Target, a DUF3168 domain-containing protein from Actinomycetaceae: MTTSDVAVIKALGGVLGVPVFGEVPGDRPKRFVTVERVAGKCGRIIDKPTFAIQAWAESKAEASKLAQEAADAFNDLPATVAQLGAADVVSIYSFPDPESRSARYQLTANAVFIKNNLPLKGEEDG

Starting design, an 86-residue minibinder: SEESAAEEFARLKREVILEIYELAERYFPPEVARRFRELYREGRYFEMPRLIMEYKPRFPAFSREFREVKARILKEKLLAMLERYE

Predicted starting complex, target first:
């Protein structure tokens, strides 16, 4: 069984042209995305997480562009990712890191995730 | 039940995937549509998001109908499912 954050990290990593992590890595790439669960009701069958997804880059313009790409990718994931039933980015905003020069945008994003599902064909590791 | 929820969810997901494949056949150039056909026939649905992100911005009609498929199947039908299983 895959948790919702792991599923989102894997799926975004397959689509975005930058690394995607579950936490800010010690050695930060110049451009990357993080996915952290920050809220949401986890029921017995259905998990409804809220994620903070952060797009990090060397400039505000680059971070904003990466955030838009991450939002588009996230919104499309339920179409083909087995355990995701819905995905909706509800806000995108500038969220600079006060300690570094790295520019950062944050998405607040909701999803619906089924905890025990029948596999779709082709999701053998799923 | 848990089995009923999983079955309904899987059915909804298969419905979305079929509609995406049909949209690709309708709106994408033959070369691109063949790539989607290969993925669909082989059940490699997890690989479709990369292609969708690559081609969706270039084909506005696909983008419009794709958004409508998501709204109809995922938002509306899934919300009804959630209320029965929460």
């Amino acid at each position: 069984m895959t948790t919702s954050d792991v599923a989102v990290i894997k799926a975004l990593g397959g689509v975005l042209g930058v690394p995607v992590f579950g936490e800010v890595p010690g050695d930060r790439p110049k451009r990357f995305v993080t996915v952290e669960r920050v809220a949401g009701k986890c029921g017995r069958i259905i998990d409804k997480p809220t994620f903070a997804i952060q797009a990090w880059a060397e400039s505000k313009a680059e971070a904003s562009k990466l955030a838009q790409e991450a939002a588009d990718a996230f919104n499309d994931l339920p179409a083909t990712v087995a355990q995701l039933g819905a995905a909706d980015v509800v806000s995108i905003y500038s969220f600079p890191d006060p300690e570094s020069r790295s520019a950062r945008y944050q998405l607040t994003a909701n999803a619906v995730f089924i905890k025990n599902n029948l596999p779709l064909k082709g999701e053998e590791d799923g | 039940s848990e089995e009923s929820a999983a079955e309904e969810f899987a059915r909804l997901k298969r419905e979305v995937i079929l509609e995406i494949y049909e949209l690709a056949e309708r709106y994408f150039p033959p070369e691109v549509a063949r790539r989607f056909r290969e993925l669909y026939r082989e059940g490699r649905y997890f690989e479709m998001p990369r292609l969708i992100m690559e081609y969706k911005p270039r084909f506005p009609a696909f983008s419009r109908e794709f958004r409508e498929v998501k709204a109809r199947i995922l938002k509306e039908k899934l919300l009804a499912m959630l209320e029965r299983y929460e």

The site spanned the target's helical residues around Ala11 and Asp76, the loop from Val81 to Leu84, and strands carrying Ile46, Lys48, Gly85 and Ile114. The binder met it with helices 1, 3 and 4. All structures and outcomes here came from computational prediction, and none was measured. Each mutant was made from the baseline, the best design up to that point, and its changes were kept only if it ranked higher.

## Mutant 1: position 9

Binder Phe9, in helix 1, lay against target Gln83, Leu84, Gly85 and Ile114. With Phe9 to Tyr, the mutant ranked lower. The tyrosine hydrogen-bonded to the target backbone from Ala82 through Gly85 and touched Gly85, Ile114 and Leu118. These favorable-looking contacts did not explain the result.

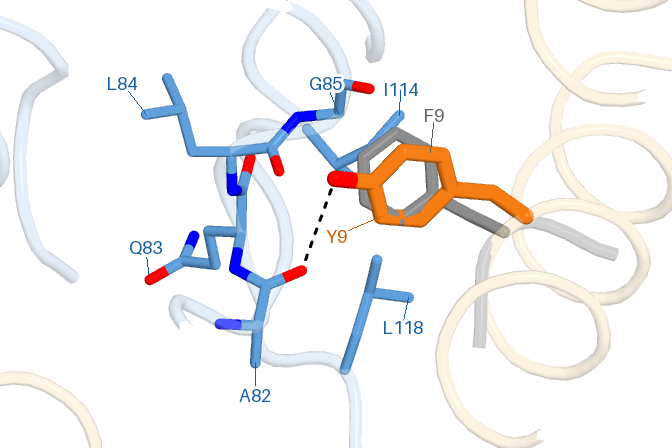
Phe9 to Tyr near target Ala82 to Gly85, Ile114 and Leu118, with the old side chain in gray, the new one in orange and target residues in blue. In every panel, a dashed line is a polar contact in that particular model; the discussion ignores those that don't recur across predictions.

## Mutant 2: position 70

The change Lys70 to Phe replaced a helix 4 residue that formed a salt bridge with target Asp76. It came out behind in the prediction. The ring settled on target Pro78 and Ala79, while binder Val16 and Ile20 lost their hold on Ala79. Although contacts were gained elsewhere, the bulky ring may have crowded the existing packing.

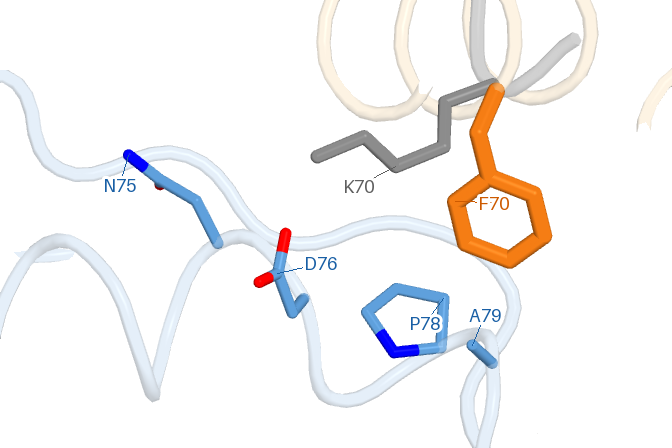
Lys70 to Phe, with target Asn75, Asp76, Pro78 and Ala79.

## Mutant 3: position 7

Glu7 to Tyr altered a helix 1 residue with no consistent target contact. The mutant ranked below the baseline and could not be placed reliably on the target. The contacts offered no explanation.

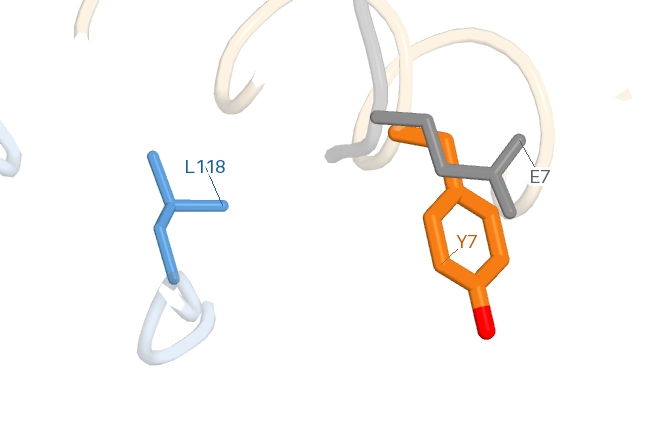
Glu7 to Tyr, with target Leu118.

## Mutant 4: position 86

The binder's last residue, Glu86, paired with target Lys48. Changing Glu86 to Leu left the design behind in the prediction, with an uncertain binding position. Leucine cannot complement the lysine's charge, which may have cost the binder an anchor at this edge of the site.

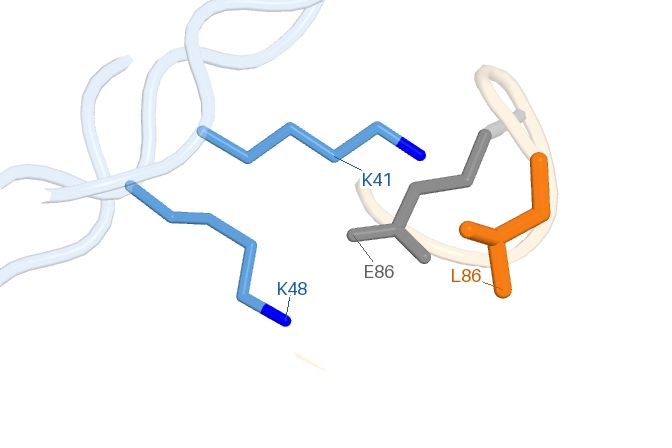
Glu86 to Leu, with the mutant overlaid on the earlier design's pose beside target Lys41 and Lys48.

## Mutant 5: position 56

Lys56 to Arg kept the charge of a helix 3 residue that formed a salt bridge with target Asp76. The design ranked lower, and no dependable arrangement of the complex emerged. Charge alone was apparently insufficient, perhaps because arginine's broad, flat tip needs a different geometry from lysine's amine.

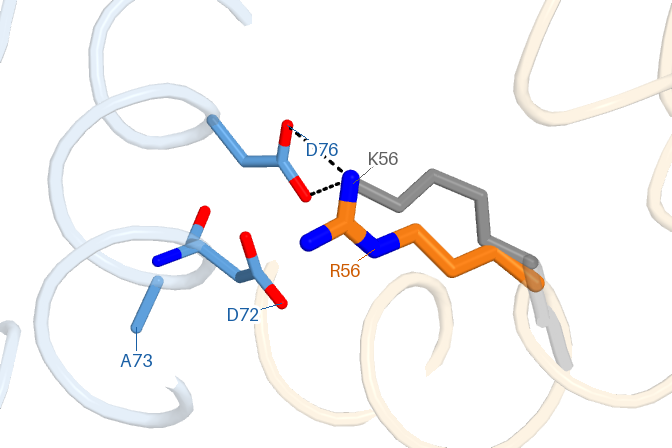
Lys56 to Arg, with target Asp72, Ala73 and Asp76.

## Mutant 6: position 49

Binder Pro49, in helix 3, rested on target Thr80. With Pro49 to Leu, the mutant came out ahead in the prediction and became the baseline. The leucine reached target Val15, Asp76 and Leu77, and binder Tyr45 picked up contact with Thr80. The longer nonpolar side chain probably filled a space between target helices that proline could not, and leucine is also generally more comfortable in a helix.

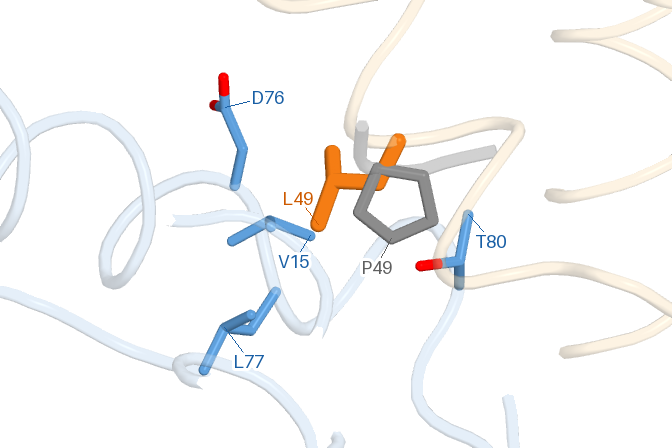
Pro49 to Leu, with target Val15, Asp76, Leu77 and Thr80.

## Mutant 7: position 13

From helix 1, binder Lys13 hydrogen-bonded to the backbone of target Pro78, Val81 and Leu84 and lay against Ala82. Lys13 to Asn ranked far lower, and the binder's placement became unreliable. A lysine amine can donate hydrogen bonds to a cluster of backbone carbonyls where a helix ends, and the short, neutral asparagine probably could not reach them.

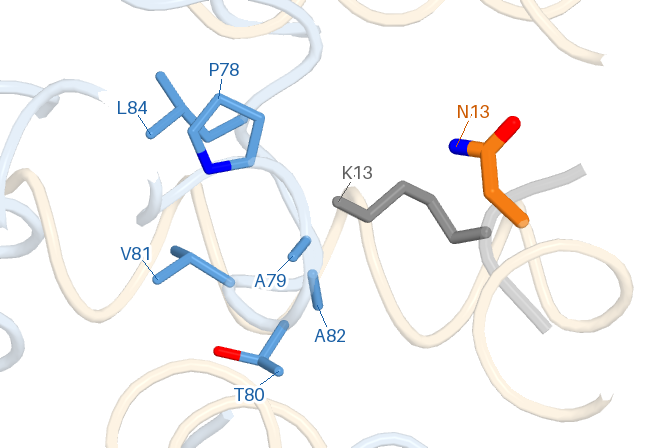
Lys13 to Asn, with the mutant overlaid on the earlier design's pose beside target Pro78 to Ala82 and Leu84.

## Mutant 8: position 13

Lys13 to Arg put a long, positive side chain in place of the same backbone-bonded lysine. This mutant finished far behind in the prediction. The arginine touched target Thr80 and formed a salt bridge with Glu123, but made none of the original hydrogen bonds. Together with the asparagine result, this suggested a pocket that needed both lysine's reach and its compact tip.

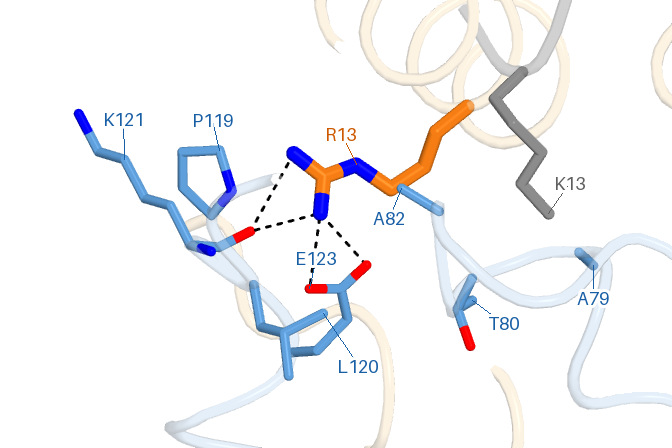
Lys13 to Arg, with target Ala79, Thr80, Ala82, Leu120 and Glu123.

## Mutant 9: positions 2, 53 and 56

This mutant combined Glu2 to Leu, Met53 to Phe and Lys56 to Gln. Glu2, in helix 1, had paired with target Arg44 and touched Ile45. In helix 3, Met53 had covered target Val15, Asp72 and Ala73, and Lys56 had paired with Asp76.

The combination ranked lower. Leu2 retained only Ile45, Phe53 added target Glu69, and Gln56 merely grazed Asp76. The lost salt bridges may have outweighed the added packing, though no single change could be blamed.

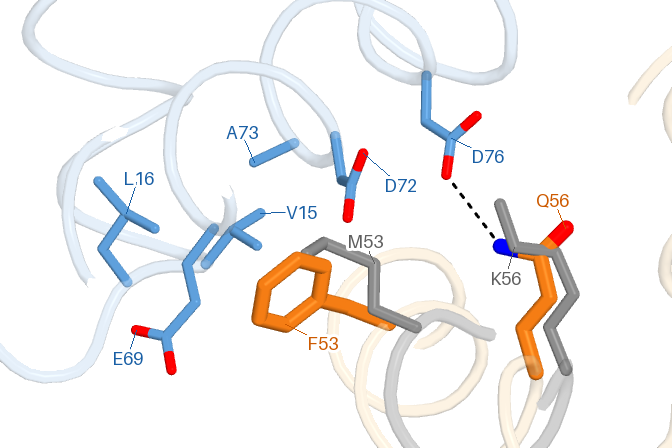
Met53 to Phe and Lys56 to Gln, with target Val15, Glu69, Asp72, Ala73 and Asp76.

## Mutant 10: positions 2, 46 and 66

Glu2 to Pro, Phe46 to Glu and Phe66 to Met were made together. Glu2 had contacted target Arg44 and Ile45; Phe46, in helix 3, target Lys10, Ala11 and Gly126; and Phe66, in helix 4, target Asp76 and Ala79.

The prediction put this mutant behind. Pro2 kept Ile45 and made a backbone hydrogen bond to target Asn116, Glu46 only brushed Gly14 and Val15, and Met66 kept Asp76 alone. Losing the aromatic packing was a plausible cost, but could not be separated from the change at position 2.

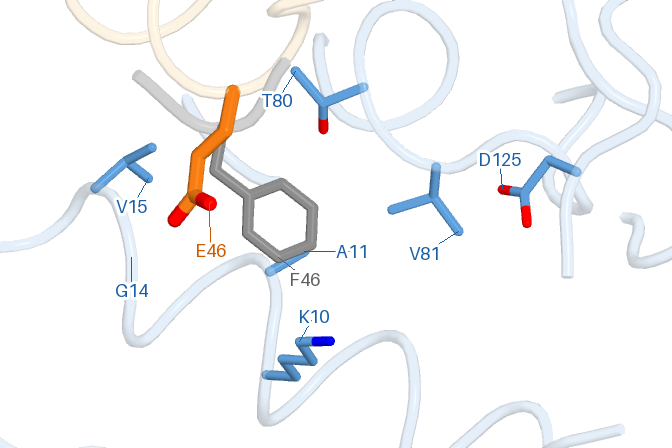
Phe46 to Glu, with target Lys10, Ala11, Gly14, Val15, Thr80 and Val81.

## Mutant 11: position 9

Phe9 to Tyr was made on the baseline containing Leu49, where the phenylalanine touched target Gly85 and Ile114. The mutant ranked higher and was carried forward.

Tyr9 hydrogen-bonded to the backbone of target Ala82 and packed against Ile114 and Leu118. The binder shifted: its Leu82 and Tyr85 reached target Leu118 and its Lys56 also paired with Asp72, while Glu2 and Ile20 lost their contacts. Mutant 1 had also gained hydrogen bonds yet ranked lower, so the benefit seemed to depend on how the binder sat once Leu49 was present.

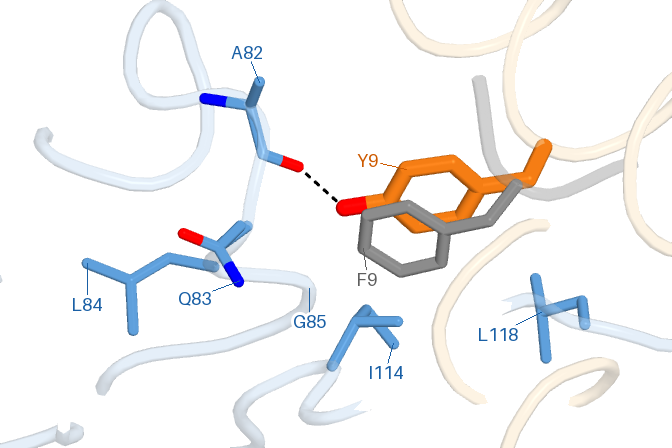
Phe9 to Tyr, with target Ala82 to Gly85, Ile114 and Leu118.

## Mutant 12: position 74

Binder Leu74, in helix 4, packed against target Pro78. Leu74 to Pro ranked far below the baseline. The proline made no lasting target contact, and the binder moved, regaining the Glu2 contacts but losing others, including the hydrogen bond from Arg50 to the backbone of target Gly14. Proline probably both removed useful packing and distorted the helix.

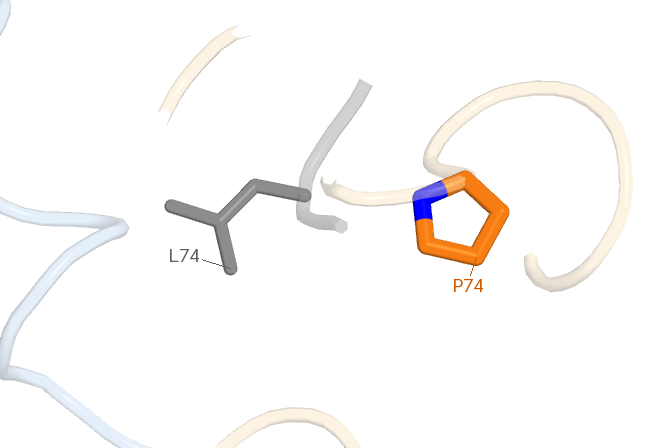
Leu74 to Pro, with the old binder overlaid on the new pose and no target residue near enough to draw.

## Mutant 13: position 78

One helical turn along, binder Leu78 covered target Gly85. Leu78 to Asn came out far behind in the prediction, without a trustworthy placement on the target. Glycine leaves a strand's surface open to close packing, and a shorter, polar amide was probably a poor substitute for leucine there.

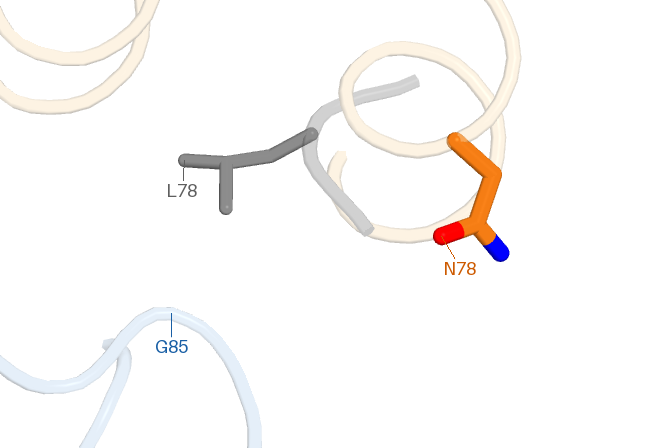
Leu78 to Asn, with the mutant overlaid on the earlier design's pose beside target Gly85.

## Mutant 14: position 5

Ala5 to Gln enlarged a helix 1 residue that lightly touched target Leu118 and Pro119. The result ranked lower. Glutamine found no stable partner, and binder Leu82 and Tyr85 lost their packing on that target loop. A larger side chain may have kept the loop from settling against the binder.

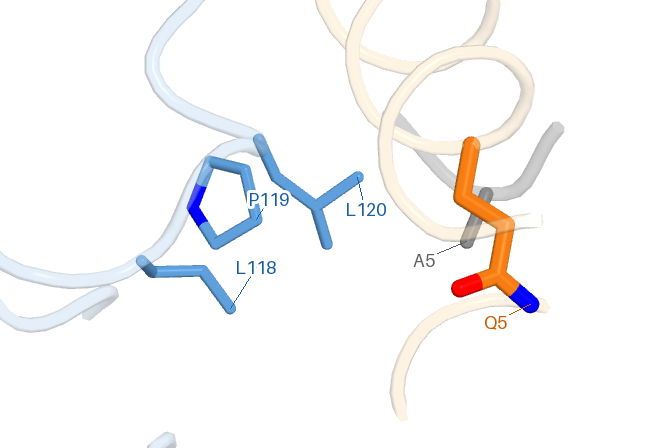
Ala5 to Gln, with target Leu118, Pro119 and Leu120.

## Mutant 15: position 17

Binder Ile17, in helix 1, made only slight contact with target Ala79. After Ile17 to Tyr, the design fell far behind in the prediction. The ring packed on target Ala79 and Thr80, but the binder shifted, gaining some contacts while losing those of Leu82 and Tyr85 with the target's Leu118 loop. The tyrosine may have been too large to fit without displacing the binder.

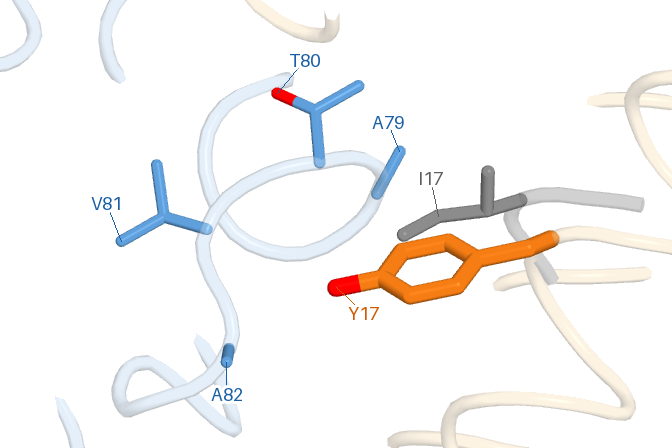
Ile17 to Tyr, with target Ala79, Thr80, Val81 and Ala82.

## Mutant 16: positions 5, 56 and 74

The changes were Ala5 to Val, Lys56 to Met and Leu74 to Val. Ala5 had skimmed target Leu118 and Pro119, Lys56 had paired with Asp72 and Asp76, and Leu74 had rested on Pro78.

This mutant ranked far lower and yielded no reliable complex. Added bulk at position 5, lost charge at 56 and shorter reach at 74 could each have contributed, and their effects were not separable.

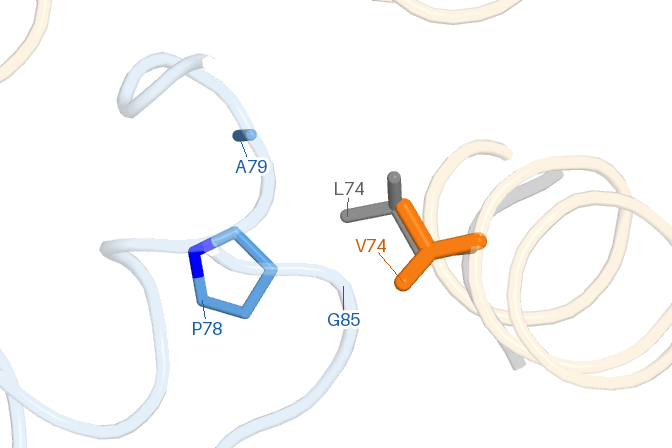
Leu74 to Val, with target Pro78, Ala79 and Gly85.

## Mutant 17: positions 45, 46 and 53

Helix 3 received Tyr45 to Lys, Phe46 to Tyr and Met53 to Leu. Tyr45 had touched target Thr80; Phe46, target Lys10, Ala11 and Val81; and Met53, target Val15, Asp72 and Ala73.

The set came out ahead in the prediction and became the baseline. Lys45 stayed on Thr80, Tyr46 lay against Lys10, Ala11 and Gly14, and Leu53 kept Asp72 and Ala73. Binder Val16 loosened from target Ala79, and Lys56 lost its pairing with Asp72. The contacts showed no clear source for the gain, and no change could be credited alone.

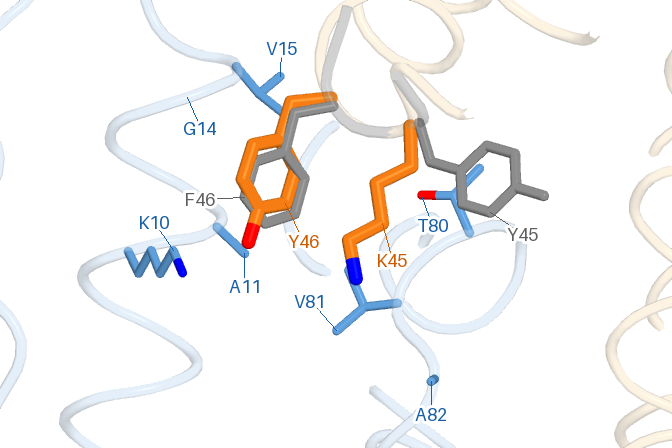
Phe46 to Tyr and Tyr45 to Lys, with target Lys10, Ala11, Gly14, Val15, Thr80 and Val81.

## Mutant 18: positions 6, 16 and 70

Ala6 to Leu and Val16 to Asn, both in helix 1, were combined with Lys70 to Gln. Ala6 had packed on target Leu118, Val16 had grazed Ala79, and Lys70 had paired with Asp76.

Ranking higher, this mutant replaced the baseline. Leu6 reached target Asn116, while Asn16 and Gln70 made only light contacts around Ala79. Binder Glu2 recovered target Arg44 and Ile45, and Tyr9 added a hydrogen bond to the Gly85 backbone, though Glu86 lost packing on Lys48. Helix 1 may have seated better, but the changes were not tested separately. The Lys70 salt bridge was evidently dispensable in this setting.

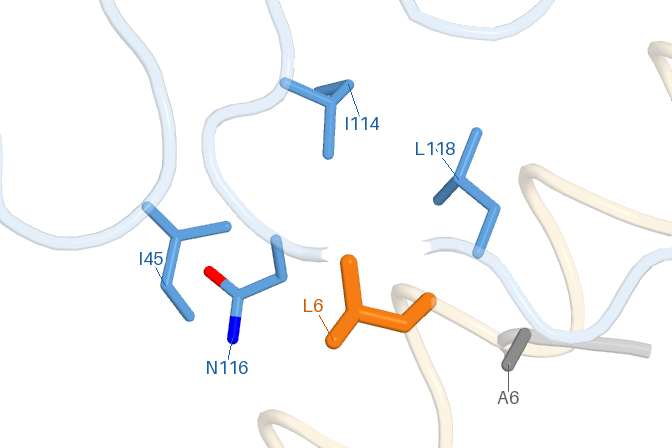
Ala6 to Leu, with target Ile45, Ile114, Asn116 and Leu118.

## Mutant 19: positions 16, 45 and 66

Asn16 to Gln, Lys45 to Arg and Phe66 to Thr were introduced together. Asn16 had brushed target Pro78 and Ala79. Lys45 had made a backbone hydrogen bond to target Thr80 and touched Thr80, Val81 and Asp125, and Phe66 had covered Asp76 and Ala79.

The mutant came out behind in the prediction. Gln16 remained marginal, Arg45 kept Thr80 and reached target Glu123 and Glu124, and Thr66 had no persistent contact. Binder Tyr9 lost its hydrogen bonds to target Ala82 and Gly85. These losses may have outweighed the new contacts, though the responsible change was not isolated.

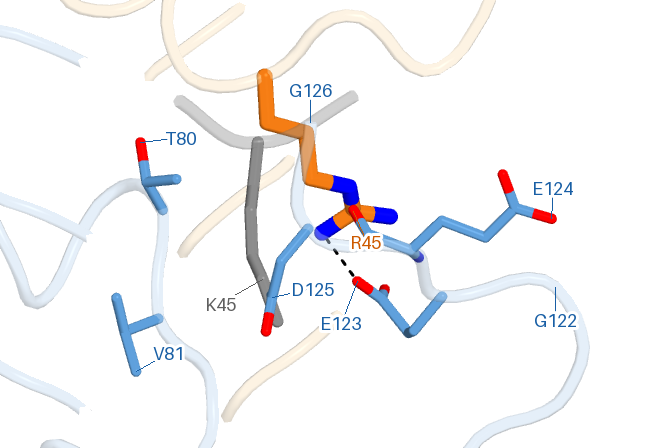
Lys45 to Arg, with target Thr80, Val81 and Gly122 to Gly126.

## The best design and the target's preferences

Mutant 18 was the best overall, ranking far higher than the start with a confidently predicted interface. It carried Leu6, Tyr9, Asn16, Lys45, Tyr46, Leu49, Leu53 and Gln70.

Final sequence: SEESALEEYARLKRENILEIYELAERYFPPEVARRFRELYREGRKYEMLRLILEYKPRFPAFSREFREVQARILKEKLLAMLERYE

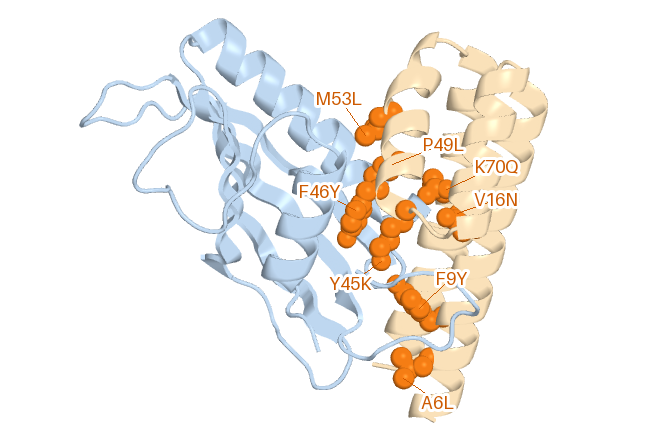
The final complex, with the target in pale blue, the binder in pale orange and side chains that differed from the start as orange spheres.

The predictions favored lysine at binder position 13, bonded to the backbone of target Pro78, Val81 and Leu84. They also favored leucines at 49, 74 and 78, covering target Val15 and Leu77, Pro78, and Gly85, respectively. Tyrosine at 9 was preferred only after Leu49 was in place. At the edges, Lys56 suited target Asp76 and Glu86 suited target Lys48. Aromatic rings at 46 and 66, Leu53, and Glu2 opposite target Arg44 were features of the best design, but the evidence for them came only from combined changes.

The predictions argued against replacing Lys13 or Lys56, even with arginine, and against proline at 74 or a short polar residue at 78. They also disfavored extra bulk at 5 and large rings at 7, 17 or 70, even where those rings added contacts.